How does a small helical protein grip a surface that mixes exposed hydrophobic side chains with charges of both signs? Covering greasy groups tends to pay, but any polar group stripped of water needs a new partner. That is the problem a DUF4920 domain-containing protein from the FCB group poses to this 74-residue minibinder.

Target sequence: MNKNNFKRNQYVVTVCVLYILGCGKEPSEFELLNKPNPKGVYGNSLSNGIIRDVTQLLKNPDKYLNEDILATGIVKEVCPMRGCWIQISDDSTAGGIRVKVTDGEIVFPKSAKNHNVTVQGTFVRLDLSKDQAINWKVHLEAEKGIDLNPNDIILKEEDYFEYRINCAGAVIL

Starting binder: MEEVLAKMNPFDRDYYEDFAYKASELGIDPSEILKAKTPAELARLVAKKLGMSAKAFLRKYYGEDAKALERQVQ

Co-folded model of the target and the binder:
Amino acid sequence: MNKNNFKRNQYVVTVCVLYILGCGKEPSEFELLNKPNPKGVYGNSLSNGIIRDVTQLLKNPDKYLNEDILATGIVKEVCPMRGCWIQISDDSTAGGIRVKVTDGEIVFPKSAKNHNVTVQGTFVRLDLSKDQAINWKVHLEAEKGIDLNPNDIILKEEDYFEYRINCAGAVIL
Amino acid sequence: MEEVLAKMNPFDRDYYEDFAYKASELGIDPSEILKAKTPAELARLVAKKLGMSAKAFLRKYYGEDAKALERQVQ
């Protein structure tokens, strides 16, 4: 039995139980996930600063790497299980940017879909193995209705990178 | 869990973690969870516990947002 797996499971369960058992003053994770009006502040209040849209961030993404940034977009998808991530995009950017938080710290409501959002957090890059990059490209094209043959894929350098935001705060409009 | 996640693209990792949370909430044993090596496999396991098809499970919770994954579970 791997002690590290036990510790991760215990920590996740403990965090969820604390929020569920915190009835009285604080809404449950279920209530937060299902609130009908998504407008408001999530997590930390946003700092003042330059707000960049998804297109600007992805045009020269390494410029912003590991920086605390303010980003804006339209919520395209919300994690329906825990509200721990959203996908933000604009009309000109395929895929958009994943915005993710530690489980239980921020719960994005499912009702946030199609709302404007401004998020703040650390802009990061995930480096993919060849197999991960192929799988990722197949996934992205499948979202557009295109079924690629993995054996025919020729990867470009940018296919090995996925950019996302480790979110500390957000305002949903 | 790290070894399973390391082989997934970023969206599949997010889906897998979401489904693993749901599986744990439903009382599925962690060793059974980790036998699933893709989000589609884990979605099937969760859906079985809920008494529905994997396609119905994905439609109920994700609607049209998980169409690529829905095709994998057929």
């Amino acid at each position: 039995m791997n002690k590290n797996n036990f510790k991760r499971n215990q920590y996740v369960v403990t965090v969820c139980v604390l929020y569920i058992l915190g009835c009285g003053k604080e809404p449950s994770e279920f209530e937060l996930l299902n609130k009908p009006n998504p407008k408001g502040v999530y997590g930390n209040s946003l700092s003042n600063g330059i707000i960049r849209d998804v297109t600007q961030l992805l045009k020269n993404p390494d410029k912003y790497l590991n920086e605390d940034i303010l980003a804006t977009g339209i919520v395209k998808e919300v994690c329906p299980m825990r509200g721990c991530w959203i996908q933000i995009s604009d009309d000109s950017t395929a895929g958009g940017i994943r915005v993710k938080v530690t489980d239980g710290e921020i719960v994005f409501p499912k009702s946030a879909k199609n709302h404007n959002v401004t998020v703040q957090g650390t802009f990061v890059r995930l480096d993919l193995s060849k197999d991960q990059a192929i799988n990722w490209k197949v996934h992205l094209e499948a979202e557009k209705g295109i079924d690629l043959n993995p054996n025919d894929i020729i990867l470009k350098e940018e296919d090995y990178f996925e950019y996302r935001i480790n979110c500390a705060g957000a305002v949903i409009l | 869990m790290e070894e399973v996640l390391a082989k997934m693209n970023p969206f599949d990792r997010d889906y897998y973690e979401d489904f693993a949370y749901k599986a744990s909430e439903l009382g599925i044993d962690p060793s059974e969870i980790l036998k699933a090596k893709t989000p589609a496999e884990l979605a099937r396991l969760v859906a079985k516990k809920l008494g529905m098809s994997a396609k119905a499970f994905l439609r109920k919770y994700y609607g049209e947002d998980a169409k690529a994954l829905e095709r994998q579970v057929q």

All structures and outcomes here are computed predictions, untested by experiment. Each mutant is made from, and compared with, the current lead, initially the starting binder.

Q: Does the N9D, R67-bearing mutant (N9D with K67R) bind better or worse than the starting binder?

A: Far better, by prediction, and it becomes the current lead. The starting binder has no reliable placement on the target. Now loop residue D9 rests against target N135 and W136, while R67, in helix 6, grazes target A142, E143 and G145. Either substitution, or both, could be responsible.

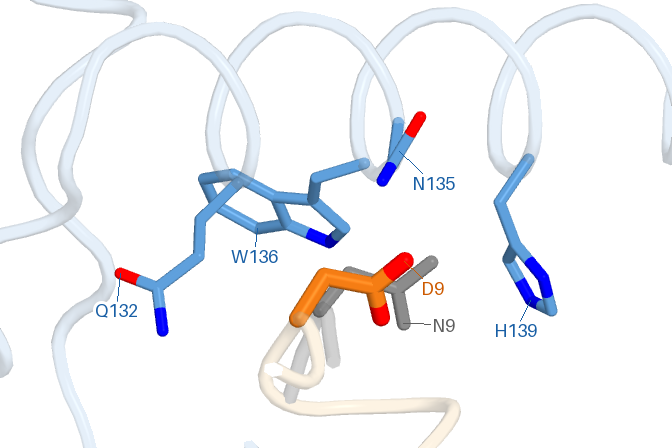
N9D near target Q132, N135, W136 and H139, with the old side chain gray, the new one orange and target residues blue. Only one of the repeated predictions is pictured each time, with dashes for its possible hydrogen bonds; the text goes by what most predictions agree on, which may be fewer bonds.

Q: Does D12A weaken the interaction?

A: Yes, the modelled interaction weakens, so D12 stays. This helix 2 aspartate only brushes target H139, and alanine makes no lasting contact. Binder Y61 also leaves target P80, but these small changes do not clearly explain the drop.

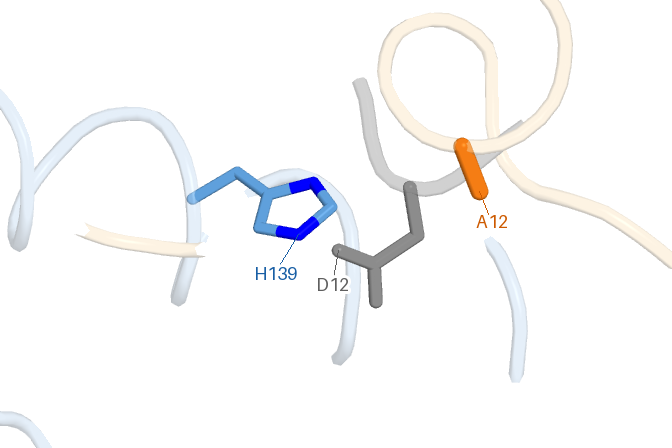
D12A beside target H139.

Q: Does D18E make the binder stickier?

A: No, it is predicted to be about equally sticky, and D18 stays. Either acid in helix 2 touches target M81 and hydrogen-bonds to W85. The longer glutamate adds packing against target C79 and W85, perhaps offset by binder Y61 leaving target P80.

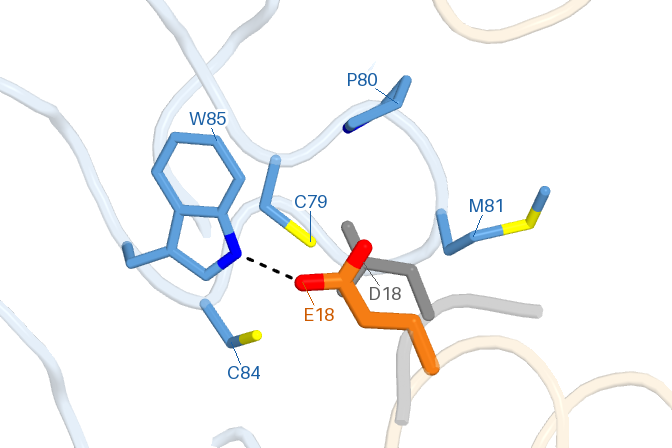
D18E with target C79, M81 and W85.

Q: How does F11Y alter the interaction?

A: The predicted interaction is greatly enhanced, and this mutant becomes the current lead. In helix 2, F11 lies against target R98, W136 and L140. Tyrosine instead meets target H139 and E143, hydrogen-bonding to the latter. The backbone of binder R67 also gains a bond to E143, while that of binder P10 loses one to target R164. The added hydroxyl plausibly anchors the ring at a polar spot.

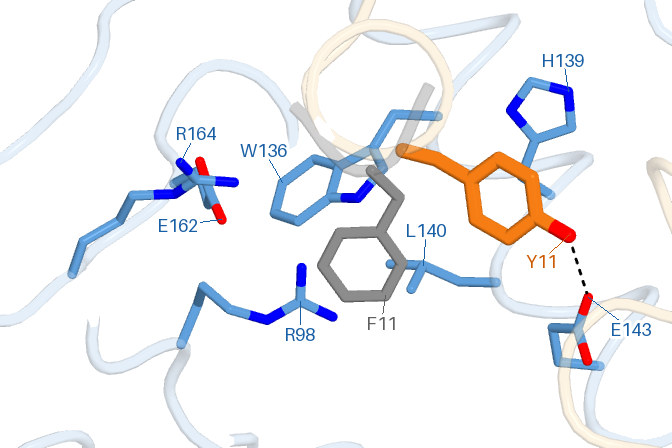
F11Y among target R98, W136, H139, L140 and E143.

Q: Would the binder bind better or worse after D65E?

A: Worse, by prediction, so it is dropped. Loop residue D65 sits against target E77, acid beside acid. Glutamate adds a salt bridge to target K113 but keeps that likely repulsion. Binder Y11 also trades its hydrogen bond to target E143 for packing on R98, W136 and L140, which may outweigh the new bridge.

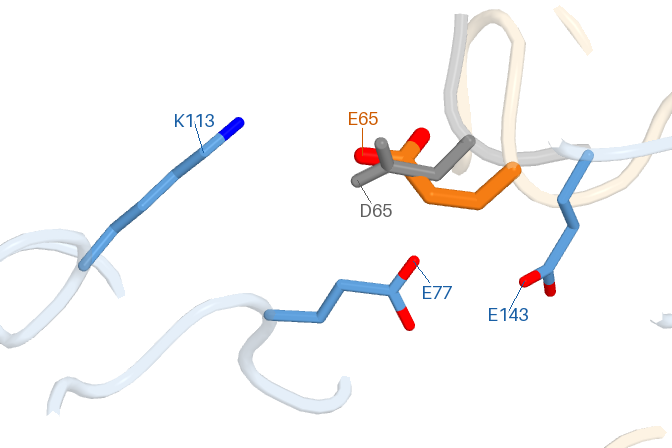
D65E with target E77, K113 and E143.

Q: Does the P10V and R67A mutant bind better or worse than the current lead?

A: Far worse; predicted binding drops, no dependable placement remains, and neither substitution is kept. In the current lead, P10 of helix 2 nestles against target L128, W136 and E162, while R67 lies on target E143 and bonds to it through its backbone. Losing proline's rigid ring, arginine's long side chain, or both could explain the collapse.

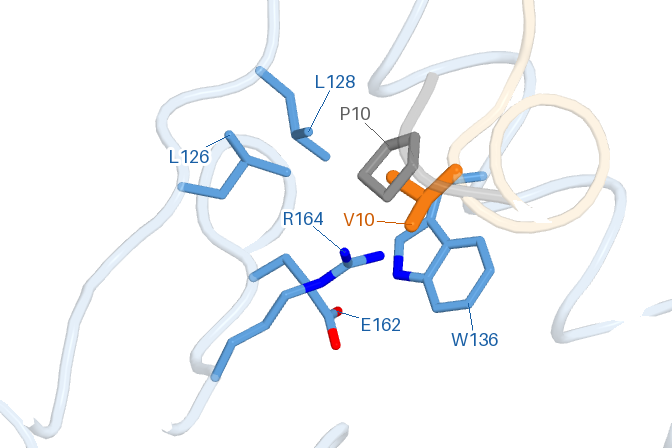
P10V with target L128, W136 and E162.

Q: Does D65Q weaken the interaction?

A: No, the computed interaction tightens, making this the current lead. Glutamine keeps aspartate's contact with target E77 and adds a hydrogen bond to it. A neutral amide probably helps by replacing a repelling charge with a hydrogen-bond donor.

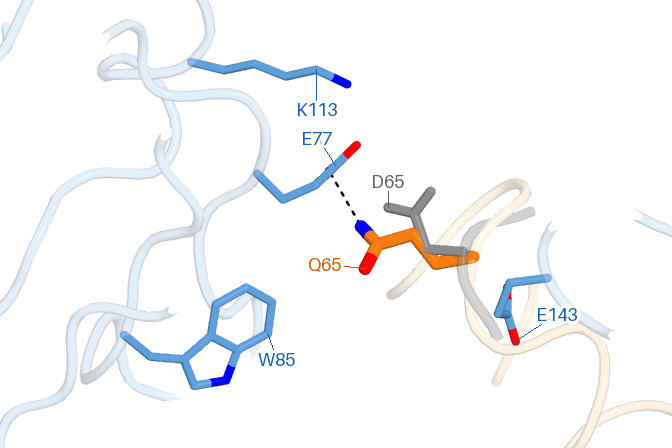
D65Q with target E77, W85, K113 and E143.

Q: Does D9E make the binder stickier?

A: No, it is modelled as less sticky, and D9 stays. Both acids touch target Q132, N135 and W136 and hydrogen-bond to H139, but glutamate loses the bond to W136's backbone. Bonds from binder M8 to target Q132 and binder Y11 to target E143 also disappear. The extra methylene seems too long for this fit.

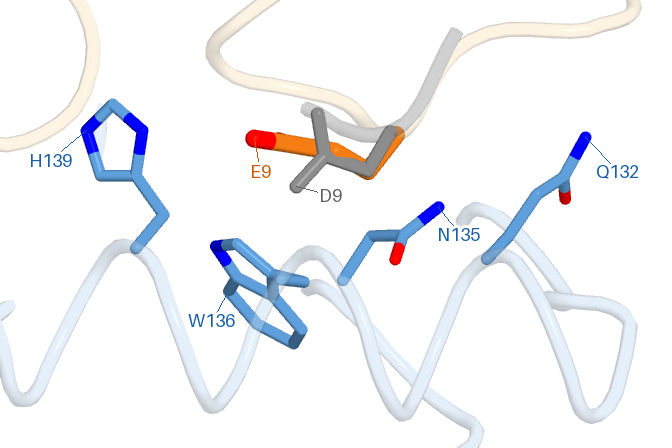
D9E with target Q132, N135, W136 and H139.

Q: How does D18E alter the interaction now that Y11 and Q65 are present?

A: It leaves the predicted interaction essentially unaltered and is again set aside. Glutamate keeps the contacts with target M81 and W85 and reaches C79, but binder Y21, Y61 and A68 lose packing. Gains and losses may cancel.

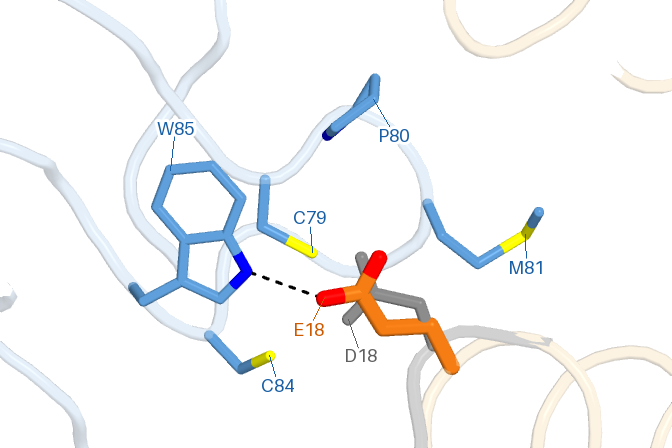
D18E with target C79, P80, M81 and W85.

Q: Would the binder bind better or worse after K22F with R71K?

A: Worse, the prediction suggests, and neither is kept. Position 22 in helix 2 still touches target M81, and position 71 in helix 6 still forms a salt bridge with target D147. However, binder D18 and Y21 come off M81, and binder Y61 off target P80. The bulky ring may crowd its neighbours, though this pair alone cannot assign blame.

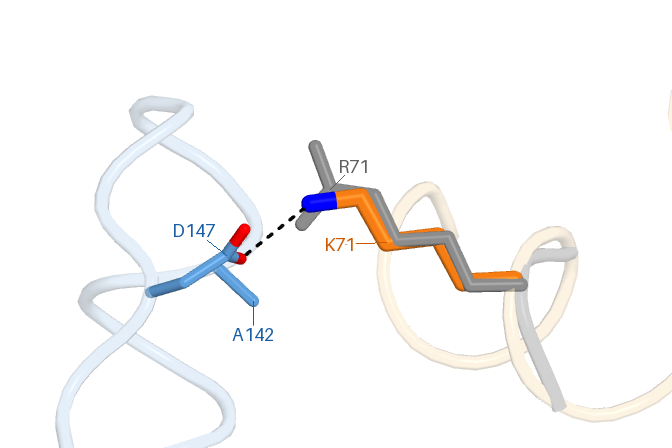
R71K near target A142 and D147, with the old binder laid onto the new pose.

Q: Does the Q65W mutant bind better or worse than the current lead?

A: Worse; modelled binding drops, and Q65 stays. Tryptophan still hydrogen-bonds to target E77 and also reaches Q87, W136 and H139. But the binder shifts, costing M8 its bond to target Q132 and D9 its bond to the backbone of target W136. Accommodating the large ring apparently costs more than it earns.

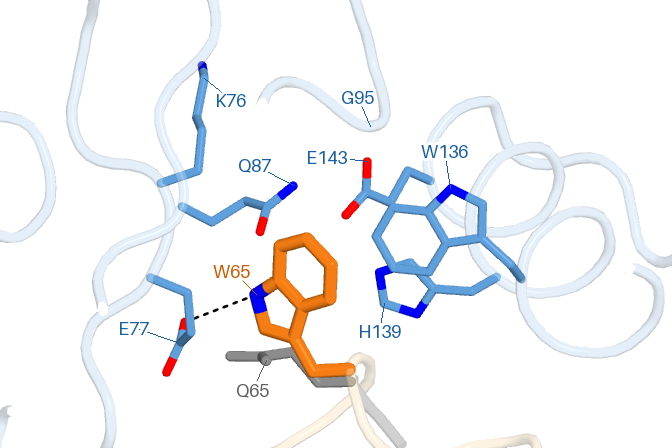
Q65W near target E77, Q87, W136 and H139, with the old binder laid onto the new pose.

Q: Do M8I and D9N together weaken the interaction?

A: Yes, severely in the prediction, leaving no reliable bound arrangement, so both are discarded. In the current lead, this loop bonds to target Q132 through M8's backbone and to target W136 and H139 through D9. Branched isoleucine might distort the loop, or aspartate's charge may matter. The starting binder, also unplaced, shares N9, which is suggestive but not proof.

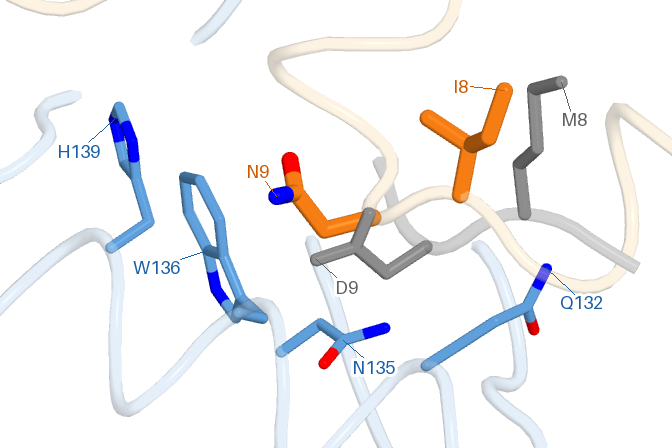
M8I and D9N with target Q132, N135, W136 and H139.

Q: Do F19M and E64D make the binder stickier?

A: No, it is expected to be less sticky, and neither is kept. Position 19 in helix 2 has no persistent target contact either way, and either acid at loop position 64 only skims target E143. Binder D12 and D14 gain contacts, while D9 and D18 lose hydrogen bonds to target W136 and W85, respectively. The effect looks indirect.

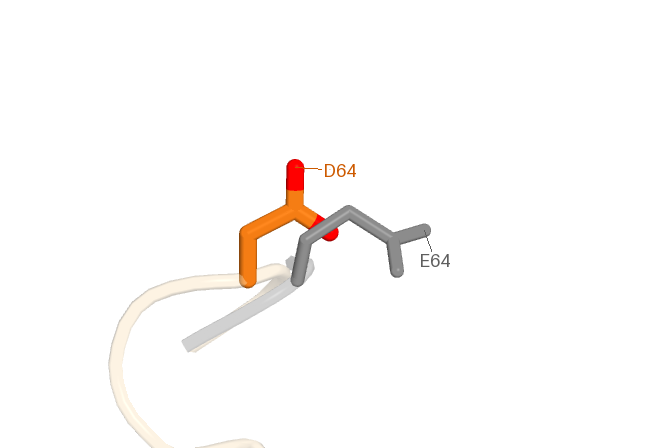
E64D, with no target residue close enough to draw.

Q: How do R67Q and R71L alter the interaction?

A: The computed interaction is diminished, so both helix 6 arginines stay. Q67 gives up arginine's hydrogen bonds with target E143 and merely grazes A142, while L71 cannot form the salt bridge to target D147. Binder D9 and A68 lose hydrogen bonds too. This acidic stretch of the target probably prefers positive partners.

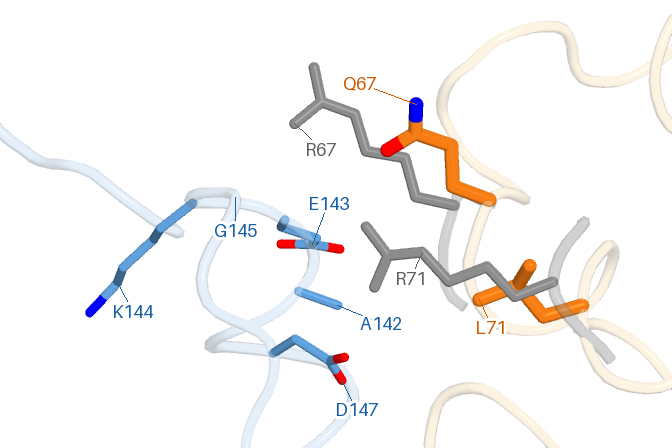
R67Q and R71L with target A142, E143 and D147.

Q: Would the binder bind better or worse after R71K alone?

A: Neither; predicted binding is similar, and R71 stays. Lysine preserves the salt bridge to target D147, so either positive side chain seems to serve. This points to K22F as the likely liability in the earlier pair.

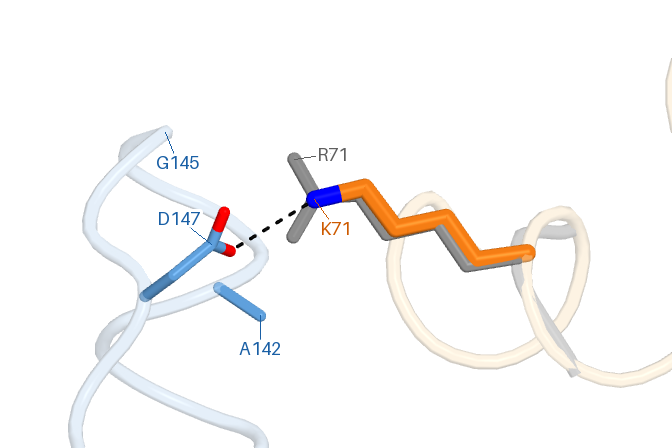
R71K with target A142, G145 and D147.

Q: Does the Y62F mutant bind better or worse than the current lead?

A: Worse; predicted binding drops, and Y62 stays. Either ring in helix 5 covers target P80 and M81, but without the hydroxyl, binder Y21 leaves M81 and binder Y61 leaves P80. The hydroxyl may organize these neighbours, although D18E loses the same contacts without penalty, so the explanation is incomplete.

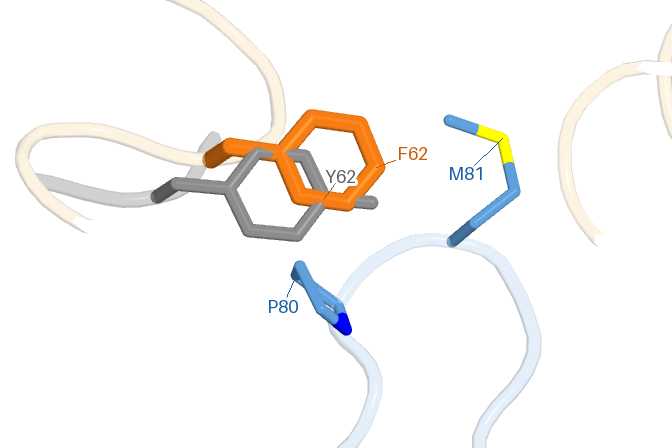
Y62F with target P80 and M81.

The best design overall is the lead established by D65Q. It carries N9D, F11Y, D65Q and K67R, has a confidently modelled interface, and is predicted to bind far better than the start.

Final binder: MEEVLAKMDPYDRDYYEDFAYKASELGIDPSEILKAKTPAELARLVAKKLGMSAKAFLRKYYGEQARALERQVQ

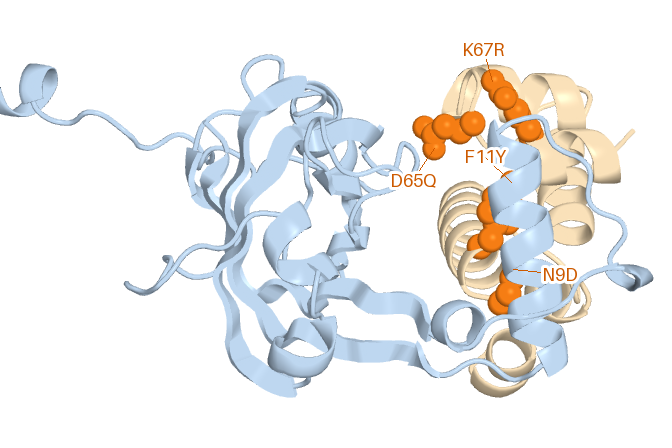
The final complex, with the target pale blue, the binder pale orange and side chains that differ from the start as orange spheres.

The predictions favor a binder that meets the target's Q132 to E143 helix with a short acid at position 9, probably proline at 10, and tyrosine at 11. They favor a modest, neutral hydrogen-bond donor at 65 opposite target E77, and appear to favor arginine at 67 by target E143 and a positive charge at 71 by target D147.

In the model, binder Y21, K22, F57, Y61 and Y62 surround the target's hydrophobic P80 and M81 patch, and either acid at 18 bonds to target W85. Binder D14 pairs with target R98, K100 and R164, and binder E17 with K100, though neither acid is varied here.

The predictions disfavor an acid or a bulky ring at 65, a longer acid at 9, alanine at 12, and phenylalanine at 11, 62 or probably 22. Added contacts tend not to help when established hydrogen bonds are lost along the way.